# Side-chain swaps in a minibinder against a DUF1569 domain-containing protein

The target, a DUF1569 domain-containing protein, has this sequence: MKTIFDLSAAKEILGRIDQLNQDVQPGWGRMNAAQMLAHCSSFQDIATGKARSSRSLLGILVGKFAKPIFYNDKPLPRNMSTIPSMMIVDTREFEVEKEKLKQNILTIQREGLKNGAFPHPFFGRLTSEEWGKGIYKHLDHHLKQFGV

The starting minibinder, 72 residues long, has this one: SEEELKARLAMEIIFEYEKGGSFSEEVEKKFAKLFRLQGLEDTKKNIEEMPDTEEDAEEAMAAAEKILEEYQ

A model of the two together, with the target as the first chain:
């Protein structure tokens, strides 16, 4: 429903990010706050073409069936929201990752995304609308993971 | 519904795969169930529509055919 392309949705997300500090503990999962921020940025880097991702064989086989779960109005399942191959496991600097993510969100909201330009590793090529909803839902999920 | 069942099964496959990082016997059994619910022709169509390259499509088709043959 909400899309990161809406200014009000982007402002909401940015405000929730500002409530984080490096010591906030997740309600579930294994990433700390800095790692979660980096993870969100890496997902968005695929959407903008800053990073490339090869298609997952798993995604090719099941992605079409799983796609409705990610694009419906229901929350993402907690245990299936971060694919282990996409987890950030190295040490990250909280303030660096926070600023990077905020700038990514502002750039995406202002400039938009091209339809089908950069494939999702699981779902393949997405429309701009699908990317906008997916980015919001992904951000909302991880912010809730950290109580914000 | 049948679409909700397929979606739930797809998520179970993803979760089980990511636990071990491989196409285990349990993962393959769930794939076989999903592909039988979908049907062979519709499974092929989905595989042809998802990949960005013919190489990825050929690899995925071979994997699907192997699973369906093994768990008939």
């Amino acid at each position: 429903m909400k899309t990161i392309f809406d200014l009000s949705a982007a402002k909401e997300i940015l405000g929730r990010i500002d409530q984080l500090n490096q010591d906030v503990q997740p309600g579930w999962g294994r990433m700390n706050a800095a790692q979660m921020l980096a993870h969100c940025s890496s997902f968005q880097d695929i959407a903008t073409g800053k990073a490339r991702s090869s298609r997952s064989l798993l995604g090719i086989l099941v992605g079409k069936f799983a796609k409705p779960i990610f694009y419906n109005d229901k929350p993402l399942p907690r245990n299936m929201s971060t694919i282990p191959s996409m987890m950030i496991v190295d040490t990250r600097e909280f303030e660096v990752e926070k600023e990077k993510l905020k700038q990514n969100i502002l750039t995406i909201q202002r400039e938009g995304l091209k339809n089908g330009a950069f494939p999702h590793p699981f779902f393949g090529r997405l429309t701009s609308e699908e990317w906008g909803k997916g980015i919001y839902k992904h951000l909302d999920h991880h912010l809730k993971q950290f109580g914000v | 519904s049948e679409e909700e069942l397929k979606a739930r099964l797809a998520m179970e496959i993803i979760f089980e795969y990511e636990k071990g990082g491989s196409f285990s016997e349990e993962v393959e059994k769930k794939f076989a169930k999903l592909f039988r619910l979908q049907g062979l022709e519709d499974t092929k169509k989905n595989i042809e529509e998802m990949p960005d390259t013919e190489e990825d499509a050929e690899e995925a088709m071979a994997a699907a055919e192997k699973i369906l043959e093994e768990y008939q």

The site centres on a largely hydrophobic, helical stretch of the target from Leu57 to Phe70, which includes the positively charged Lys64. Target loops add Arg55, Pro77, Asn79, Met80 and several residues between Pro119 and Arg125.

Every structure and binding outcome here comes from a prediction, with nothing measured. Each step is compared with the baseline, the best design up to that point.

## p.Ala7Glu

Is p.Ala7Glu bad news for binding? No, the prediction is good news, and the swap enters the baseline.

The starting design has no reliable placement on the target. With glutamate at this position in helix 1, the binder settles, and Glu7 lies against target Pro68 and Ile69. Both are nonpolar, so the benefit may come from the longer side chain's reach more than its charge.

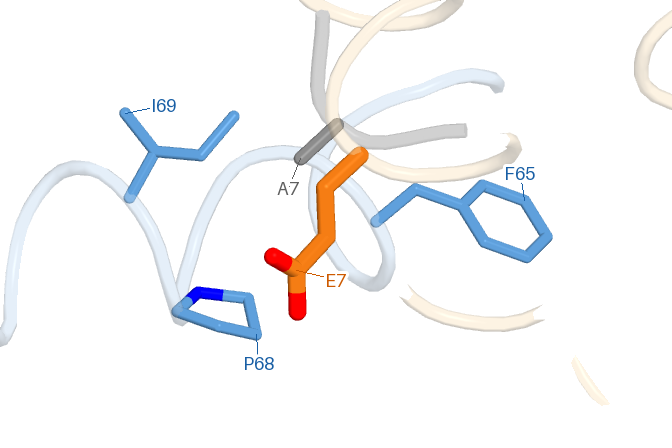
The p.Ala7Glu swap, with the old side chain in gray, the new one in orange, and target Phe65, Pro68 and Ile69 in blue. Each close-up shows one of several predicted models, with close polar atoms joined by dashes; some don't hold up in repeat predictions, and the text doesn't count them.

## p.Phe23Ile

In what direction, if any, does p.Phe23Ile move binding? Downward, by prediction, so Phe23 stays.

From a binder loop, Phe23 rests against target Leu57 and Leu61. With isoleucine, the binder's placement becomes uncertain. A smaller, branched side chain probably cannot cover these leucines as the broad ring does.

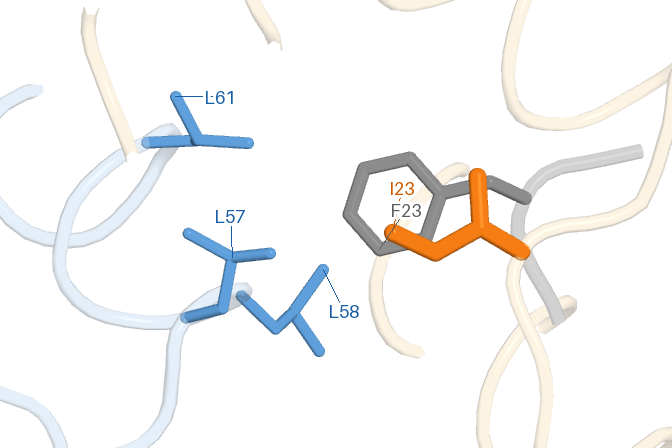
The p.Phe23Ile swap beside target Leu57, Leu58 and Leu61.

## p.Glu18Gln

Can the p.Glu18Gln variant out-bind the baseline? Yes, it is predicted to, and it becomes the new baseline.

Glu18, in binder helix 1, makes no lasting contact. Gln18 hydrogen-bonds to the backbone of target Asn79 and Ser81 and nestles against Met80 and Ser81. Its neutral amide can donate hydrogen bonds and is likely easier to bury here than a charged carboxylate.

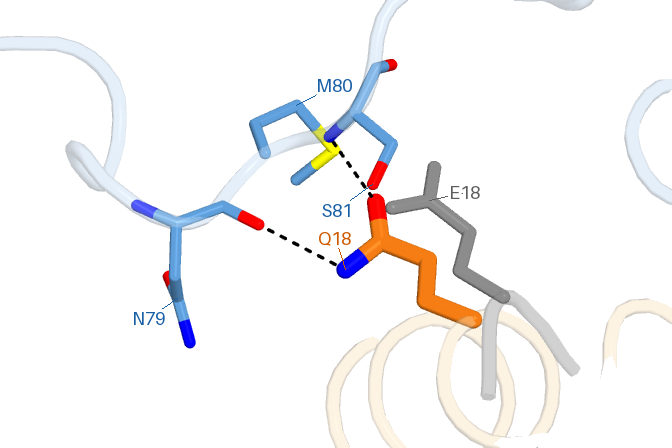
The p.Glu18Gln swap with target Asn79, Met80 and Ser81.

## p.Ala60Thr

Should you expect p.Ala60Thr to leave binding intact, or change it? It changes predicted binding greatly for the worse, and the baseline keeps Ala60.

In binder helix 4, Ala60 only grazes target Leu57, Ile60 and Leu61. Threonine leaves the model without a dependable binding arrangement. Light contact need not mean spare room: the branched, polar side chain may crowd this hydrophobic spot or unsettle the helix.

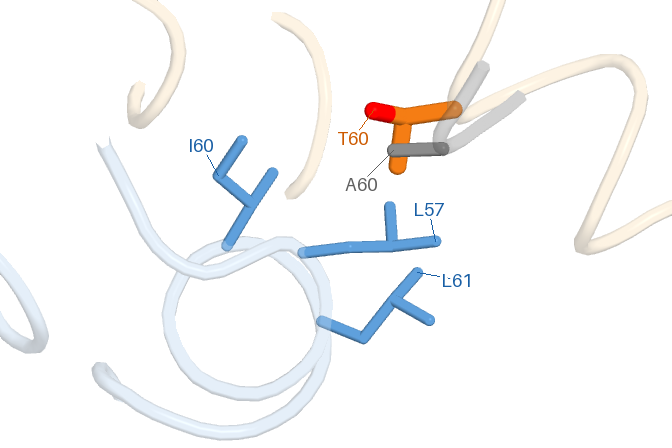
The p.Ala60Thr swap near target Leu57, Ile60 and Leu61.

## p.Ile47Tyr

What would you expect from p.Ile47Tyr? Expect far weaker binding, according to the prediction. The swap is dropped.

Ile47, in binder helix 3, meets target Leu61, one aliphatic side chain against another. The tyrosine variant cannot be placed with confidence, which suggests that a long ring with a polar tip does not fit there.

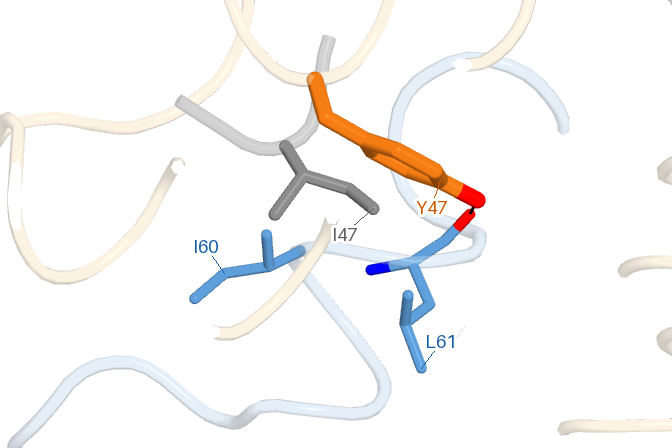
The p.Ile47Tyr swap with target Ile60 and Leu61.

## p.Phe15Tyr

Is p.Phe15Tyr bad news for the binder? It is predicted to be neither good nor bad, so the baseline stands.

Phe15, in binder helix 1, touches target Pro77, Asn79 and Met80, while tyrosine keeps only Pro77. Losing the others at no evident cost suggests that the ring's hold on this loop contributes little.

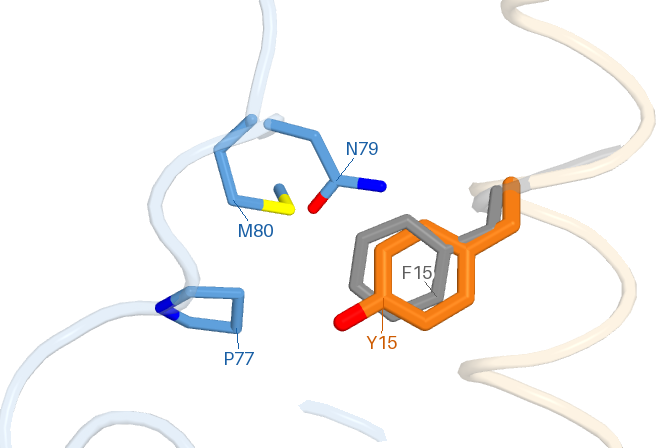
The p.Phe15Tyr swap beside target Pro77, Asn79 and Met80.

## p.Leu34Ile

Which way, if any, does p.Leu34Ile move binding? Computed binding goes down, and Leu34 is retained.

Both isomers lean on target Phe65 from binder helix 2, so the contacts do not explain the loss. Isoleucine branches closer to the backbone, which may suit the helix less well.

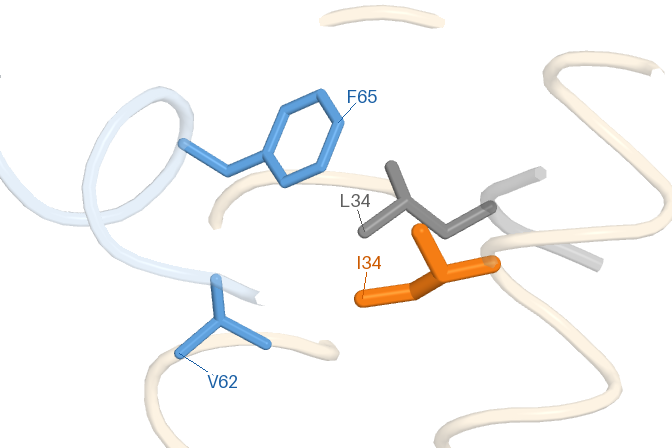
The p.Leu34Ile swap near target Val62 and Phe65.

## p.Asp56Phe

Can p.Asp56Phe beat the baseline? No, the two tie in predicted binding, and Asp56 stays.

Either side chain contacts target Ile60 from binder helix 4, but the surroundings shift. Binder Ile47 moves from target Leu61 to Ile60, binder Thr53 gains contact with Ile60 as Pro51 loses it, and binder Met50 gives up its backbone hydrogen bond to target Arg55. The gains and losses may simply cancel.

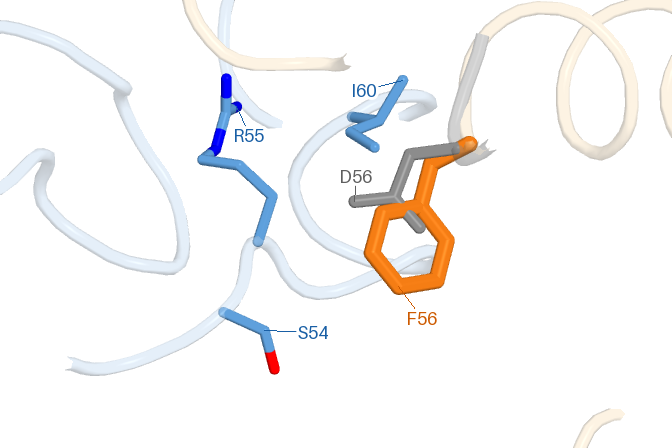
The p.Asp56Phe swap with target Ser54, Arg55 and Ile60.

## p.Ile14Leu

Does p.Ile14Leu leave binding intact, or change it? Modelled binding changes for the worse, so the swap is set aside.

Ile14 reaches from binder helix 1 to target Val62, Met80 and Phe122. Leucine trades Val62 for Leu58. Binder Met11 picks up target Pro77 and Met80, while binder Gln18 no longer nestles against target Ser81 and Asp56 leaves target Ile60. With hydrophobicity nearly unchanged, shape is the likely cause.

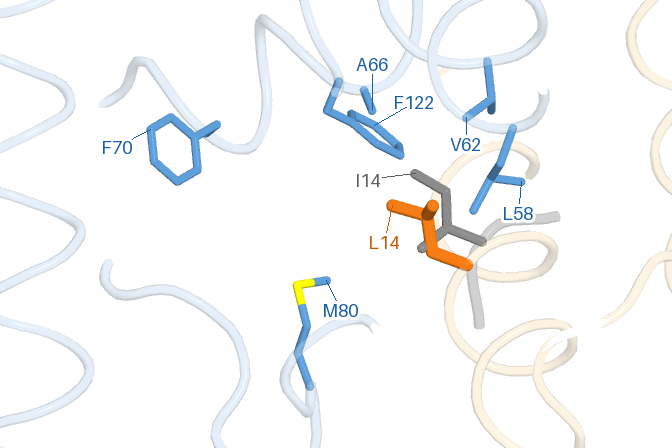
The p.Ile14Leu swap among target Leu58, Val62, Met80 and Phe122.

## p.Pro51Ala

What should you expect if the binder carries p.Pro51Ala? Expect stronger binding in the model. The swap is carried forward.

Pro51, in a binder loop, sits against target Ile60, whereas alanine only brushes Ile60 and Arg55. The gains appear elsewhere: binder Met50 meets target Lys64, Asp52 lies along target Arg55, and Gln18 gains a hydrogen bond to target Ser81. Removing proline's rigid ring plausibly lets its neighbours settle better.

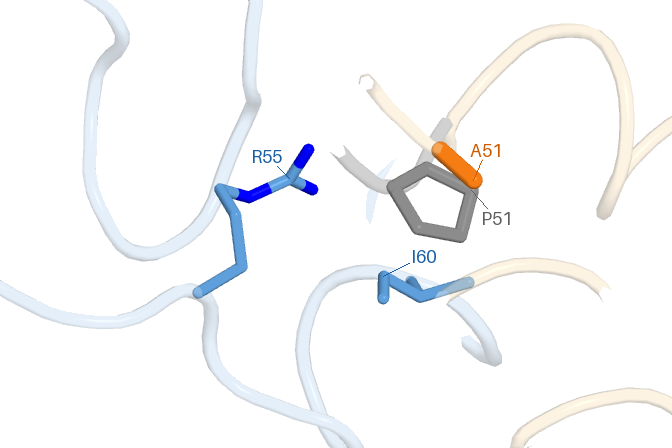
The p.Pro51Ala swap beside target Arg55 and Ile60.

## p.Ile13Leu

Is p.Ile13Leu bad news for binding? Yes, it is predicted to be, and Ile13 remains.

Ile13, in binder helix 1, presses on target Val62, which leucine scarcely reaches. Binder Ala10 gains contact with Val62, and Phe15 loses target Asn79. As at position 14, isoleucine's shape seems the better match for Val62.

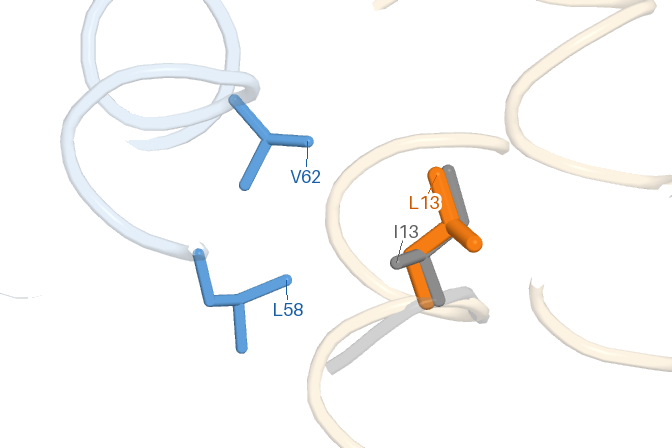
The p.Ile13Leu swap with target Leu58 and Val62.

## p.Phe23Val/p.Asp52Phe

In what direction, if any, does p.Phe23Val/p.Asp52Phe move binding? The prediction points downward, and neither swap is kept.

Both positions lie in binder loops. Phe23 now covers target Leu57, Leu58 and Leu61, and valine holds none of them steadily. Phe52 still touches target Arg55 and adds Pro119 and Gly124, but forfeits aspartate's salt bridge to Arg55. Binder Asp56 also loses target Ile60. The earlier isoleucine result makes position 23 a suspect, though this step cannot separate the two swaps.

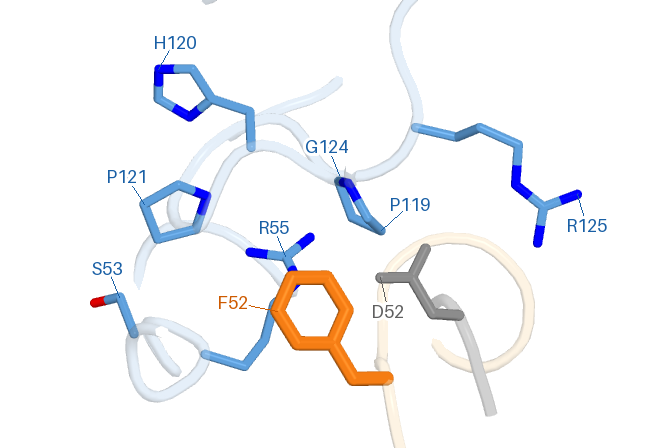
The p.Asp52Phe swap among target residues including Arg55, Pro119, Gly124 and Arg125.

## p.Ala64Ile

Can the p.Ala64Ile variant out-bind the baseline? No, it is a computed tie, and the binder keeps Ala64.

In binder helix 4, isoleucine turns alanine's glancing contact with target Leu61 into a fuller one, and binder Glu59 comes against target Leu57. Other binder residues already cover these leucines, which may be why more contact adds so little.

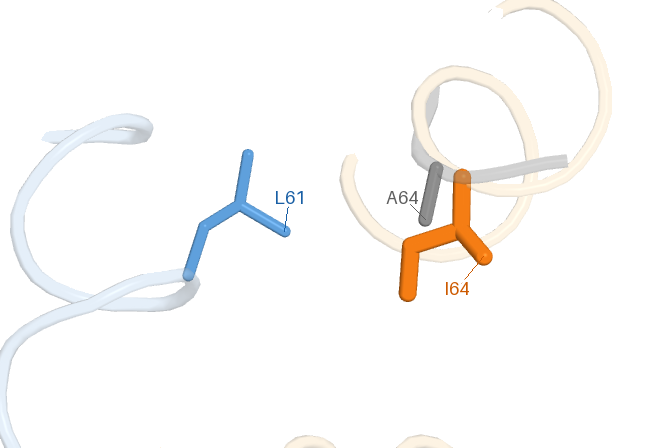
The p.Ala64Ile swap next to target Leu61.

## p.Ala51Val/p.Glu59Phe

Should you expect p.Ala51Val/p.Glu59Phe to preserve binding, or change it? Predicted binding is left about intact, and the baseline takes neither swap.

Val51 in the binder loop rests on target Ile60, and Phe59 in helix 4 on target Leu57, where the old side chains made only faint contact. However, the contacts that binder Gln18, Met50 and Asp52 gained with Ala51 disappear. The added hydrophobic contact may just offset that loss.

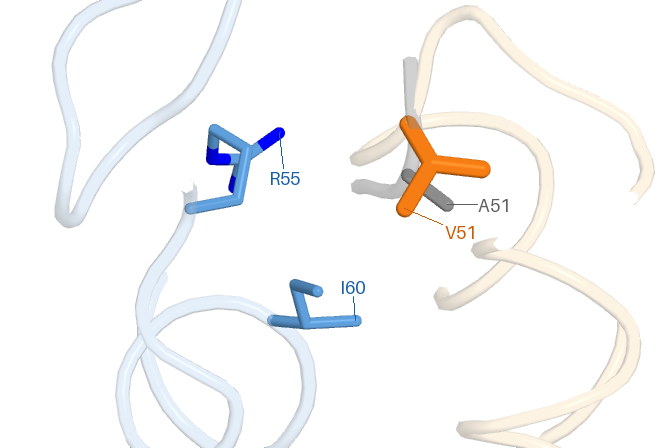
The p.Ala51Val swap with target Arg55 and Ile60.

## p.Phe15Glu/p.Phe31Leu

What would you expect from p.Phe15Glu/p.Phe31Leu? Stronger binding is the prediction, and both swaps join the baseline.

In binder helix 1, Glu15 only skims target Pro77, where the ring touched Pro77, Asn79 and Met80. In helix 2, Leu31 keeps target Leu61 but gives up Leu58 and Val62. Meanwhile binder Glu7, Met11 and Leu34 gain target Phe65, Met80 and Val62, respectively. Shedding bulk may let the helices seat better, although neither swap can be credited alone.

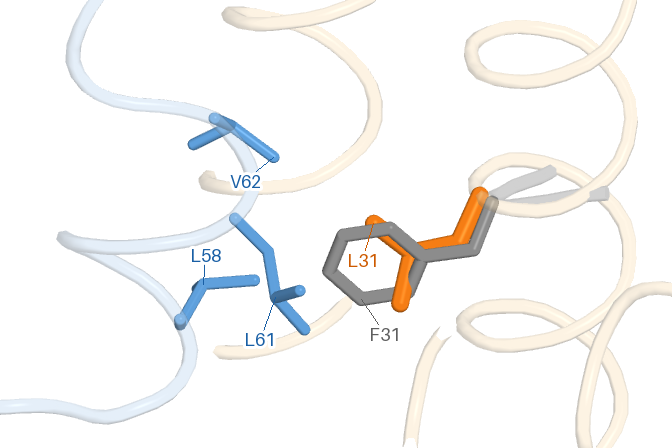
The p.Phe31Leu swap beside target Leu58, Leu61 and Val62.

## p.Glu49His

Is p.Glu49His bad news for binding? No, the modelled effect is neither good nor bad, and Glu49 stays.

Glu49, in binder helix 3, lies against target Lys64 and forms a salt bridge with it. Histidine finds no stable partner. Binder Ala51 gains target Ile60, while Asp52 loses a hydrogen bond to the backbone of target Arg125. The salt bridge appears dispensable, perhaps because water competes for both charges.

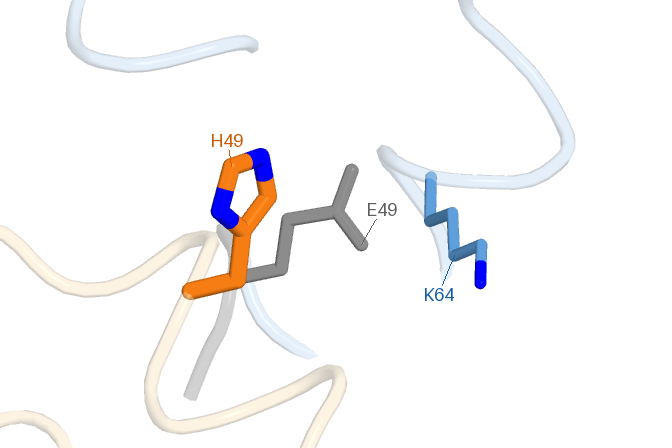
The p.Glu49His swap near target Lys64.

## p.Gln18Met

Which way, if any, does p.Gln18Met move binding? Predicted binding roughly stays put, and the baseline keeps Gln18.

In this baseline, Gln18 of helix 1 simply rests on target Met80. Methionine instead reaches target Thr82, Ile83 and Pro84. Since both neutral side chains serve, the earlier gain over glutamate may owe more to losing the charge than to particular hydrogen bonds.

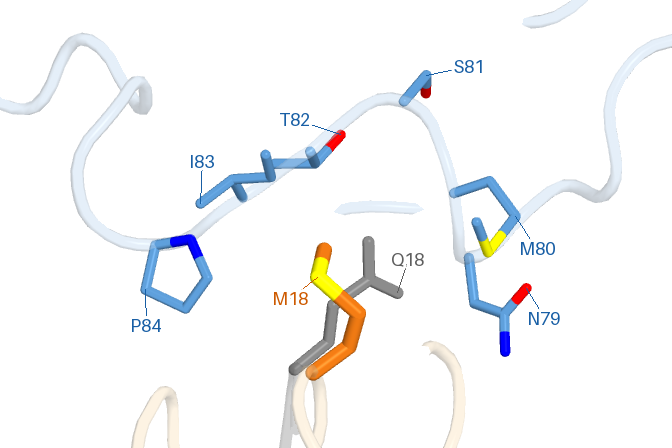
The p.Gln18Met swap along the target stretch from Asn79 to Pro84.

## The best design and what this target wants

The best design of the series carries p.Ala7Glu/p.Phe15Glu/p.Glu18Gln/p.Phe31Leu/p.Pro51Ala. It is predicted to bind far better than the start, with a confidently modelled interface.

Its sequence is: SEEELKERLAMEIIEEYQKGGSFSEEVEKKLAKLFRLQGLEDTKKNIEEMADTEEDAEEAMAAAEKILEEYQ

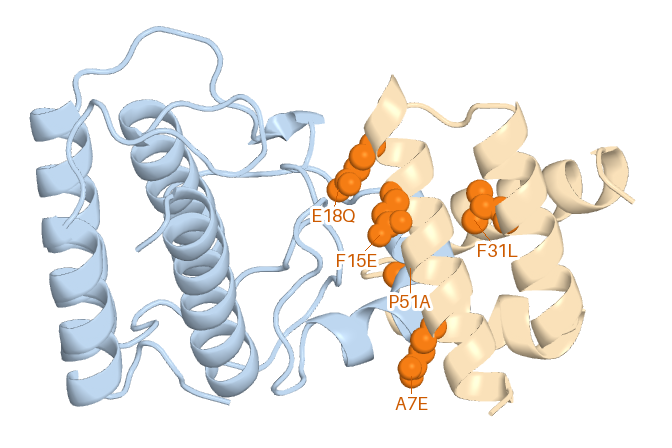
The whole final complex, with the target in pale blue, the binder in pale orange, and side chains that differ from the start as orange spheres.

The predictions favor a closely fitted hydrophobic face over the target's Leu57 to Phe70 stretch. On the binder, that means an aromatic ring at 23 over the target's leucines, isoleucines at 13 and 14 against target Val62, leucine at 34 against target Phe65, and isoleucine at 47 with a small alanine at 60 beside target Ile60. Binder Met11 and Met50 also make broad contacts, though no step varies them.

Around this face, the predictions favor glutamate at binder position 7, a neutral side chain at 18, alanine over proline at 51, and Glu15 together with Leu31. Binder Asp52 pairs with target Arg55, but its value is not tested alone, while the salt bridge from position 49 appears optional.

The swaps to avoid most are threonine at 60 and tyrosine at 47. Smaller branched residues at 23 and exchanges between leucine and isoleucine at 13, 14 or 34 also accompany weaker predicted binding. Extra hydrophobic bulk in helix 4, at 56, at 64, or at 59 alongside Val51, brings no predicted gain.